The binder covers a patch of strands and loops on a Rieske domain-containing protein from Bacteroidota, where exposed hydrophobic and aromatic side chains lie among acidic residues and a lysine. It is a helical minibinder of 70 residues. All structures and outcomes here come from computational prediction of the interface, and none has been measured.

Target sequence: MFYVTYNMINMKYIKVLPLLILFLSCKKTDNFPEYPVVLEFNITAAAPELAALNSYKEFTKPANINQRLGLGGILIFHTVEDKFYAFDMACPYEVKAETKVHCNNLGVVVCDSCRSQFYVGDGTGFVQKGQSKNPLKKYTVYYDASRGNILVTN

Starting binder: MREVKRLARILISIAEKRGSKNRRIRVLVEKIKEALSIIDESDDDDDDDDNEQVLMMMMRQLMRLLMKAN

In silico complex, binder last:
């Protein structure tokens, strides 16, 4: 009796796997240009506000010649789940370096121009409202907890 | 909106009863309360839709944290 129930659960997952593969075959339209991202810093030394849960920092000007901040700058969010996420600050609808999004204390990100809204509190950057068809452009974050260092890269 | 606010207050009550010693849950509960305060002060219907979506996402986050904190 339990084997039959267990097998039915496994067959359900097996059916979902082929559907996920088919979705990977669908072309995702994304006009966001791939500019280099290299942003490395120590939290305590350069961004102590990021130590708190549900906190954020916007990086719009390179601190040195080695920093690369993508198209519009880098927004880093420290979620209540104690994870760091990074997003490009150029609005994904406008796709211009000068048309930026800005984060608030609730983890809501708003484009100044088209007023599209995105949620970063859960680390997704998904569209909540407005004209944007695409989420915020997301970048890889490496966090070294032993030293308190963050590396953001694409 | 009224039903989402009611559900949020119920969820806050559950979280404060069962998860009050978890720092991550406490921080998120305070942010949900902050969002509710903003919604209660707003009479603009356009802002209600925006705030409702954010509130629902925060509630989903809180439910996930509560399920992990056994």
């Amino acid at each position: 009796m339990f084997y039959v129930t267990y097998n039915m659960i496994n067959m359900k997952y097996i059916k979902v796997l082929p559907l996920l593969i088919l979705f990977l075959s669908c072309k995702k339209t994304d006009n966001f240009p791939e500019y280099p991202v290299v942003l490395e810093f120590n939290i305590t030394a350069a961004a102590p506000e990021l130590a708190a849960l549900n906190s954020y920092k916007e990086f719009t000007k390179p601190a040195n010649i080695n920093q690369r901040l993508g198209l519009g700058g880098i927004l880093i969010f420290h979620t209540v789940e104690d994870k760091f996420y990074a997003f490009d600050m150029a609005c994904p609808y406008e796709v211009k370096a000068e048309t930026k999004v800005h984060c608030n204390n609730l983890g809501v990100v708003v484009c100044d121009s088209c007023r599209s809204q995105f949620y970063v509190g859960d680390g997704t950057g998904f569209v909540q409202k407005g004209q944007s068809k695409n989420p915020l452009k997301k970048y890889t974050v490496y966090y070294d907890a032993s030293r308190g260092n963050i590396l953001v890269t694409n | 909106m009224r039903e989402v606010k009611r559900l949020a207050r119920i969820l806050i009550s559950i979280a404060e009863k069962r998860g009050s010693k978890n720092r991550r849950i406490r921080v998120l509960v305070e942010k949900i309360k902050e969002a509710l305060s903003i919604i209660d002060e707003s009479d603009d219907d356009d802002d209600d839709d925006d705030n409702e979506q954010v509130l629902m996402m925060m509630m989903r986050q809180l439910m996930r944290l509560l399920m992990k904190a056994n």

The binder's second helix runs past target residues L53, N54, V80, E81, D82 and L106. Its third helix covers the target's V108, Q117, Y119, D122 and K129 and also reaches E81. Each candidate is compared with the parent sequence, meaning the best design up to that point.

The first candidate, D50A in the third helix, improves predicted binding greatly. The aspartate forms a hydrogen bond with target Q117 and a salt bridge with target K129. Alanine gives up both but still rests against K129, which now pairs with binder D47. Burying a carboxylate means stripping away its water, so a plausible reading is that a small nonpolar residue fits better while D47 supplies the charge. D50A is carried forward.

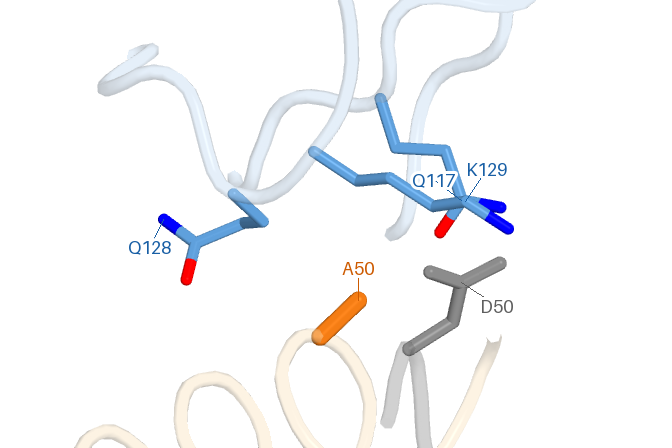
D50A beside target Q117, Q128 and K129, with the old side chain in gray, the new one in orange and target residues in blue. Only one of the repeated predictions is pictured each time, with dashes for its possible hydrogen bonds; the text follows the consensus of the predictions, so the two can differ.

Combining L28H in the second helix with D46E and Q61D in the third puts the design far behind in the prediction. No reliable binding arrangement emerges. In the parent, L28 lies against target V80, D46 only grazes K129, and Q61 hydrogen-bonds to Y119 and the G121 backbone. A more polar residue beside V80, or a new acid near target D122, could be costly, but the effects cannot be separated.

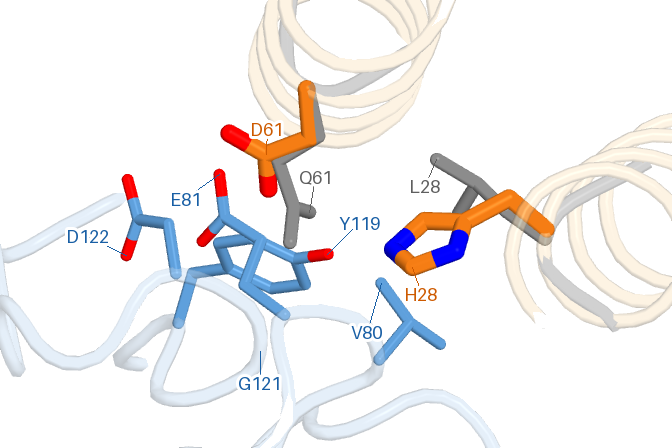
Q61D and L28H laid onto the parent's pose, near target V80, E81, Y119, G121 and D122.

With R24E in the second helix and D47N and M57R in the third, predicted binding is reduced. Position 24 trades its salt bridge with target D82 for a like charge close by, and leaves L53. N47 holds target K129 by a hydrogen bond in place of a salt bridge. R57 keeps the methionine's contact with Y119 and adds F126 and a salt bridge to D122. The lost charge pairs may outweigh that gain.

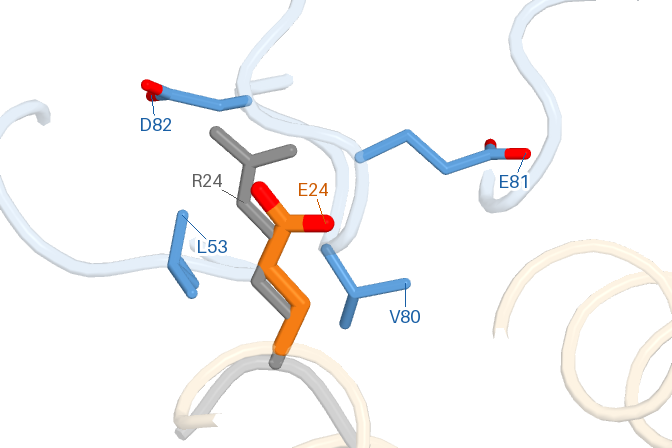
R24E with target L53, V80, E81 and D82.

E34D, in the second helix, comes out behind in the prediction. The glutamate lies against target L106, whereas the shorter aspartate hardly reaches it, although binder I38 now makes contact there. Lost reach may matter, as may aspartate's poorer fit to a helix.

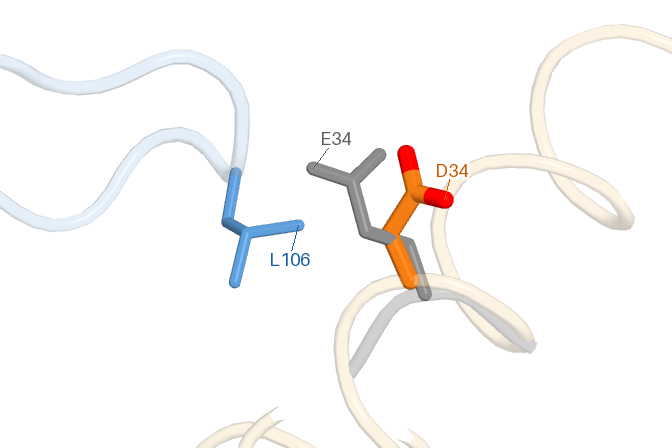
E34D beside target L106.

The next candidate carries E34K, D47E and M58F, and predicted binding falls sharply. The parent uses these positions to meet target L106, K129 and Y119, respectively, but the variant has no dependable pose to compare. A rigid ring at 58, in the third helix, might crowd the interface, though any of the replacements could be responsible.

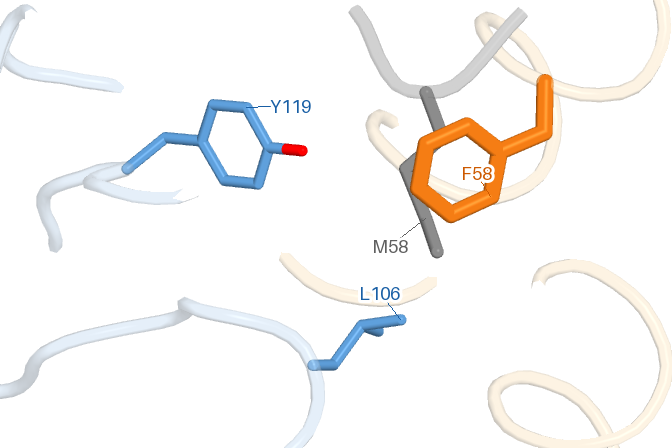
M58F near target L106 and Y119.

K31H, in the second helix, leaves the design far behind in the prediction. Like the lysine, histidine touches target N54, and it adds L106 and hydrogen bonds to N54 and the N105 backbone. Elsewhere, binder I38 gains L106, but V27 loses V80, E34 loses L106 and M58 loses Y119. The ring may make its own contacts at the expense of how both helices sit.

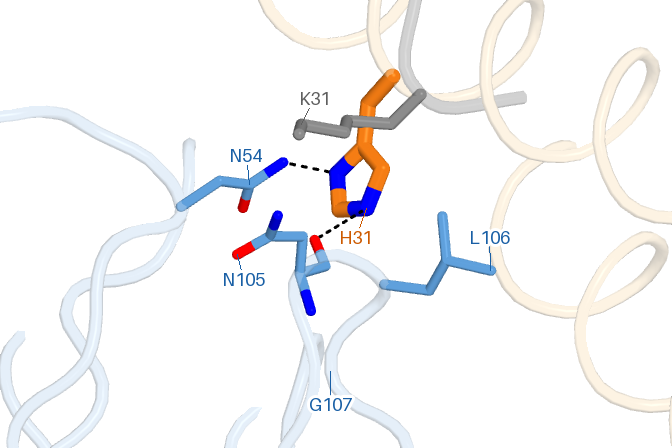
K31H among target N54, N105, L106 and G107.

M57R on its own improves predicted binding. Methionine touches only target Y119, while arginine lies against both Y119 and F126 and forms a salt bridge with D122. Its long chain and flat, positive tip seem well suited to aromatic rings bordered by an acid. This also suggests that R24E, D47N or both caused the earlier combination's loss. M57R joins the parent sequence.

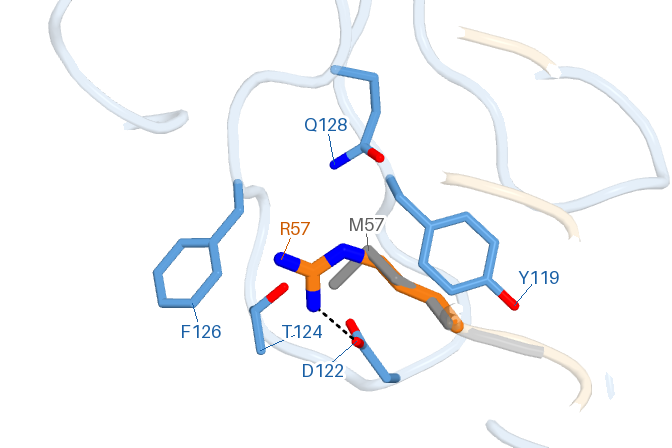
M57R with target Y119, D122, T124, F126 and Q128.

After A35N in the second helix, predicted binding is essentially unchanged. Either side chain only brushes target L106. Binder K31 and M58 pick up contact with that leucine to no evident benefit, and the alanine stays.

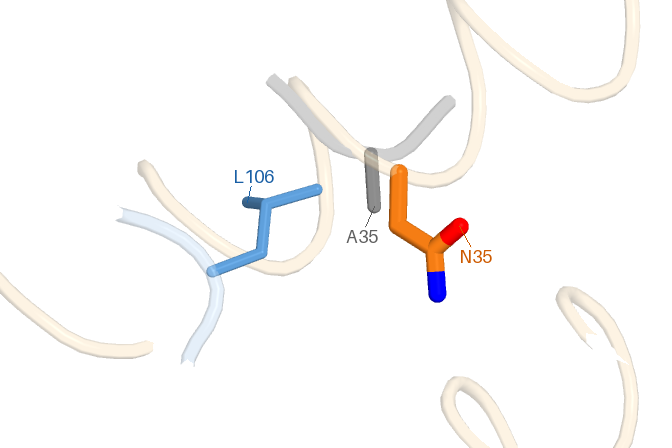
A35N near target L106.

K31R and E34H, together with L65F in the third helix, reduce predicted binding heavily. The parent's K31 touches target N54 and hydrogen-bonds to the N105 backbone, while E34 skims L106 and L65 skims V80 and E81. Bulkier groups may be hard to accommodate, but with no trustworthy pose for the variant, the contacts cannot tell us.

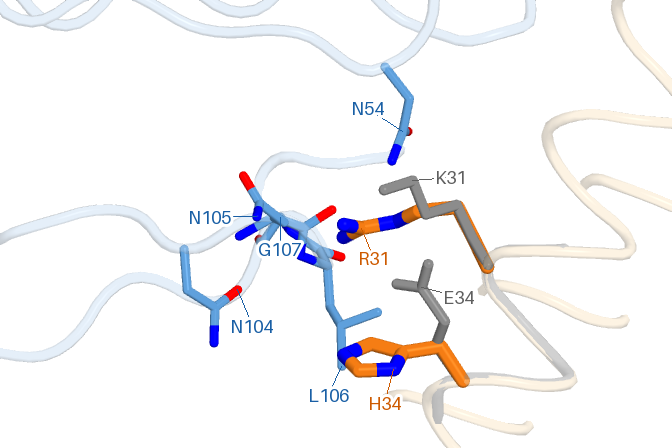
K31R and E34H laid onto the parent's pose, near target N54, N104, N105, L106 and G107.

A candidate with R24K, K31L and E34R, all in the second helix, comes out ahead in the prediction. K24 stays against target L53 and D82, though without the arginine's salt bridge or its contacts with V80 and E81. L31 keeps N54 and exchanges the N105 backbone hydrogen bond for contact with L106. R34, I38 and M58 also settle against L106, and Q61 gains E81 as V27 loses V80. Fuller burial of the target's L106 is a reasonable explanation, but no single replacement can take the credit. All three are kept.

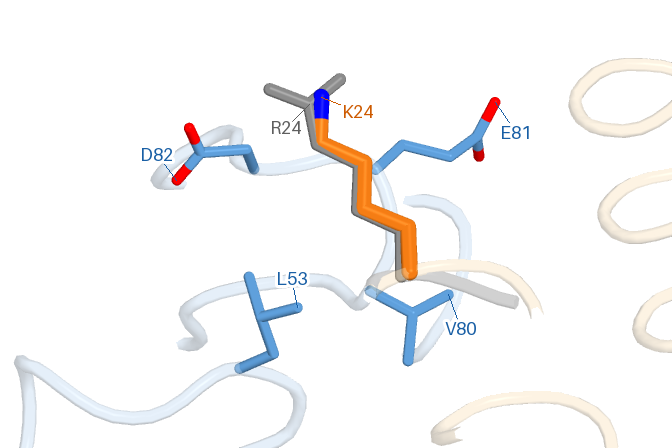
R24K beside target L53, V80, E81 and D82.

V54I, in the third helix, makes no real difference to predicted binding. Isoleucine meets the same target residues as valine, V108, Y119 and Q128, while binder R34 slips off L106. The extra carbon appears to be tolerated without adding anything, so valine remains.

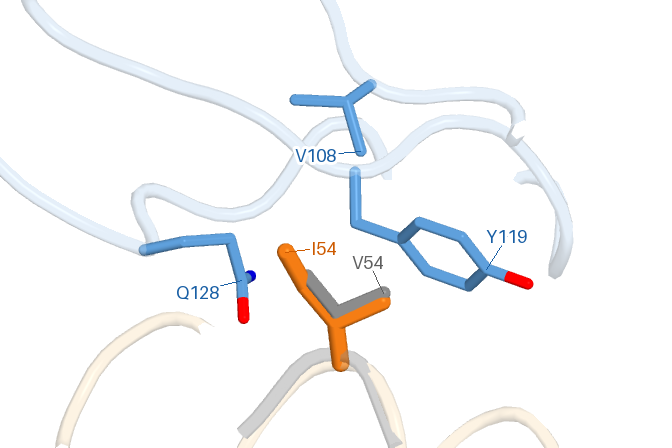
V54I against target V108, Y119 and Q128.

With K24I, predicted binding is much reduced. The lysine's contacts with target L53 and D82 give way to contacts with V80 and E81. Binder D46 gains a backbone hydrogen bond to K129, but L31 loses L106, and A50 and V54 lose Q128. A short, branched, uncharged residue seems to suit this acidic edge poorly and to shift the wider fit.

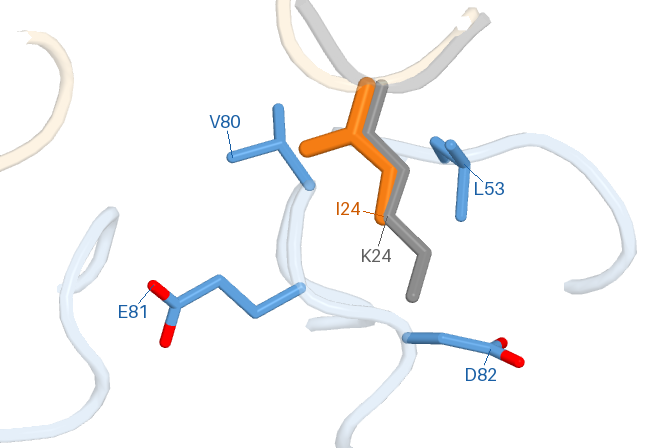
K24I with target L53, V80, E81 and D82.

S13A, in the first helix, finishes level with the parent in the prediction. Neither residue has a lasting contact with the target, which fits the lack of effect.

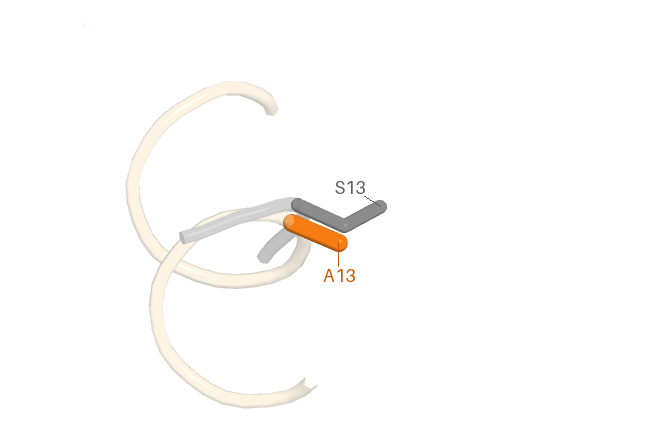
S13A, with no target residue close enough to be drawn.

K24F comes out behind in the prediction. Phenylalanine touches target L53 and D82 just as lysine does, so the contact partners do not explain the drop. Taken with the isoleucine and glutamate variants, it suggests that a positive charge near D82 helps even without a salt bridge.

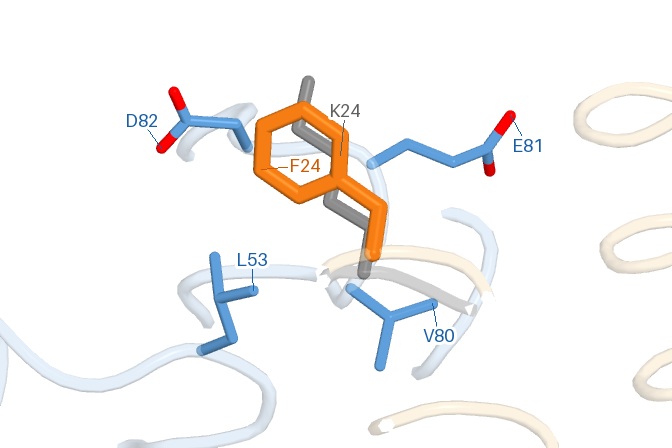
K24F near target L53, V80, E81 and D82.

For I38Y, in the second helix, predicted binding holds steady. Both side chains lie against target L106, and binder R34 gains a hydrogen bond to the N105 backbone. Either an aliphatic or an aromatic group apparently serves here, and isoleucine is retained.

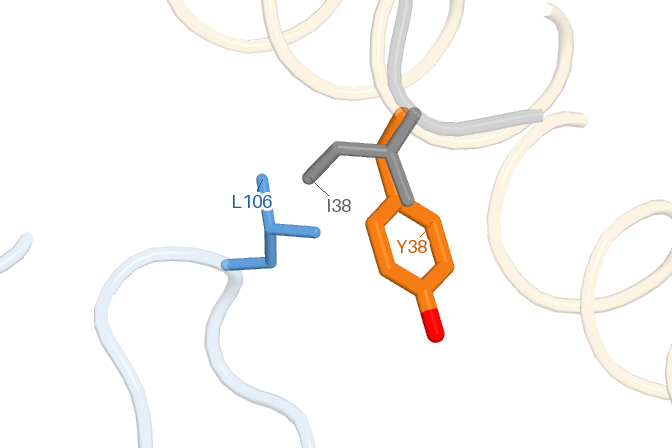
I38Y beside target L106.

R23L, also in the second helix, neither raises nor lowers predicted binding appreciably. Leucine rests on target L53 as arginine does, suggesting that this contact depends on the hydrocarbon part of the side chain. The parent keeps its arginine.

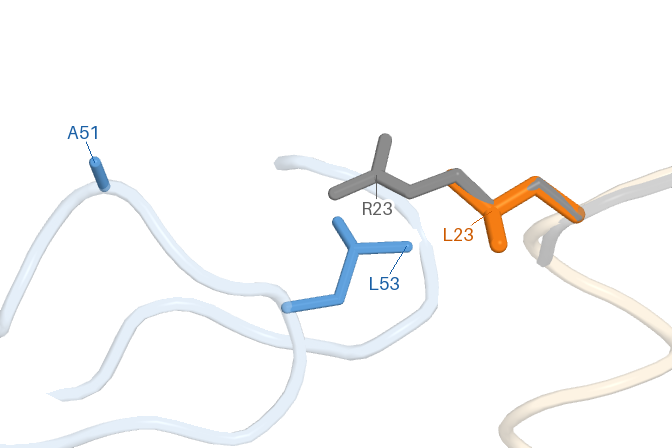
R23L near target A51 and L53.

Putting I10E in the first helix and D43G in a loop together with V54I leaves predicted binding about the same. Positions 10 and 43 have no persistent target contact before or after, and I54 again meets target V108, Y119 and Q128. None of these is adopted.

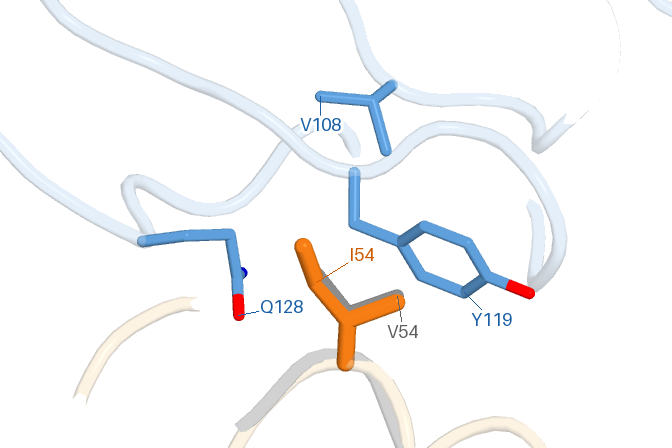
V54I with target V108, Y119 and Q128.

The best design overall carries R24K, K31L, E34R, D50A and M57R. It comes out far ahead of the start in the prediction, and its interface is modelled with confidence.

Final binder: MREVKRLARILISIAEKRGSKNRKIRVLVELIKRALSIIDESDDDDDDDANEQVLMRMMRQLMRLLMKAN

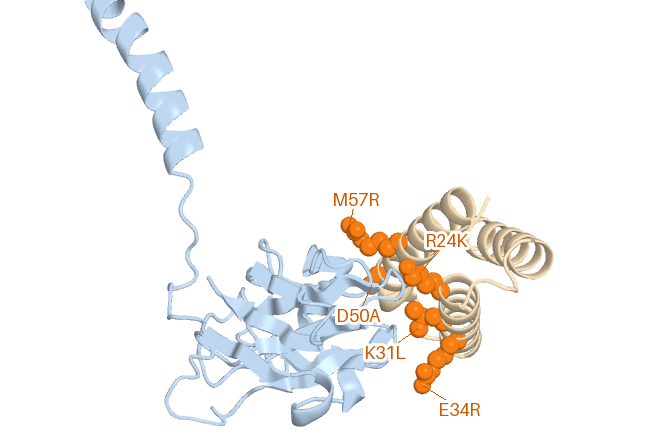
The final complex, with the target in pale blue, the binder in pale orange and side chains that differ from the start as orange spheres.

On the binder's third helix, the predictions favor a small nonpolar residue at 50 against target Q128 and K129, with an acid at 47 to pair with K129. They favor arginine at 57, spanning target Y119, F126 and D122, and accept valine or isoleucine at 54 over V108. Binder Q61 hydrogen-bonds to target E81, Y119 and the G121 backbone, and R64 pairs with E81, though neither is tested alone.

On the second helix, the favored arrangement has a flexible, positive residue at 24 beside target D82, nonpolar contact from 23, 27 and 28 over L53 and V80, and L31, R34 and I38 joining the third helix's M58 around L106. The predictions argue against aspartate at 50 or 34, histidine at 31, and isoleucine or phenylalanine at 24. Less certainly, since these appear only in combinations, they discourage acids at 24 or 61, next to the target's own acidic residues.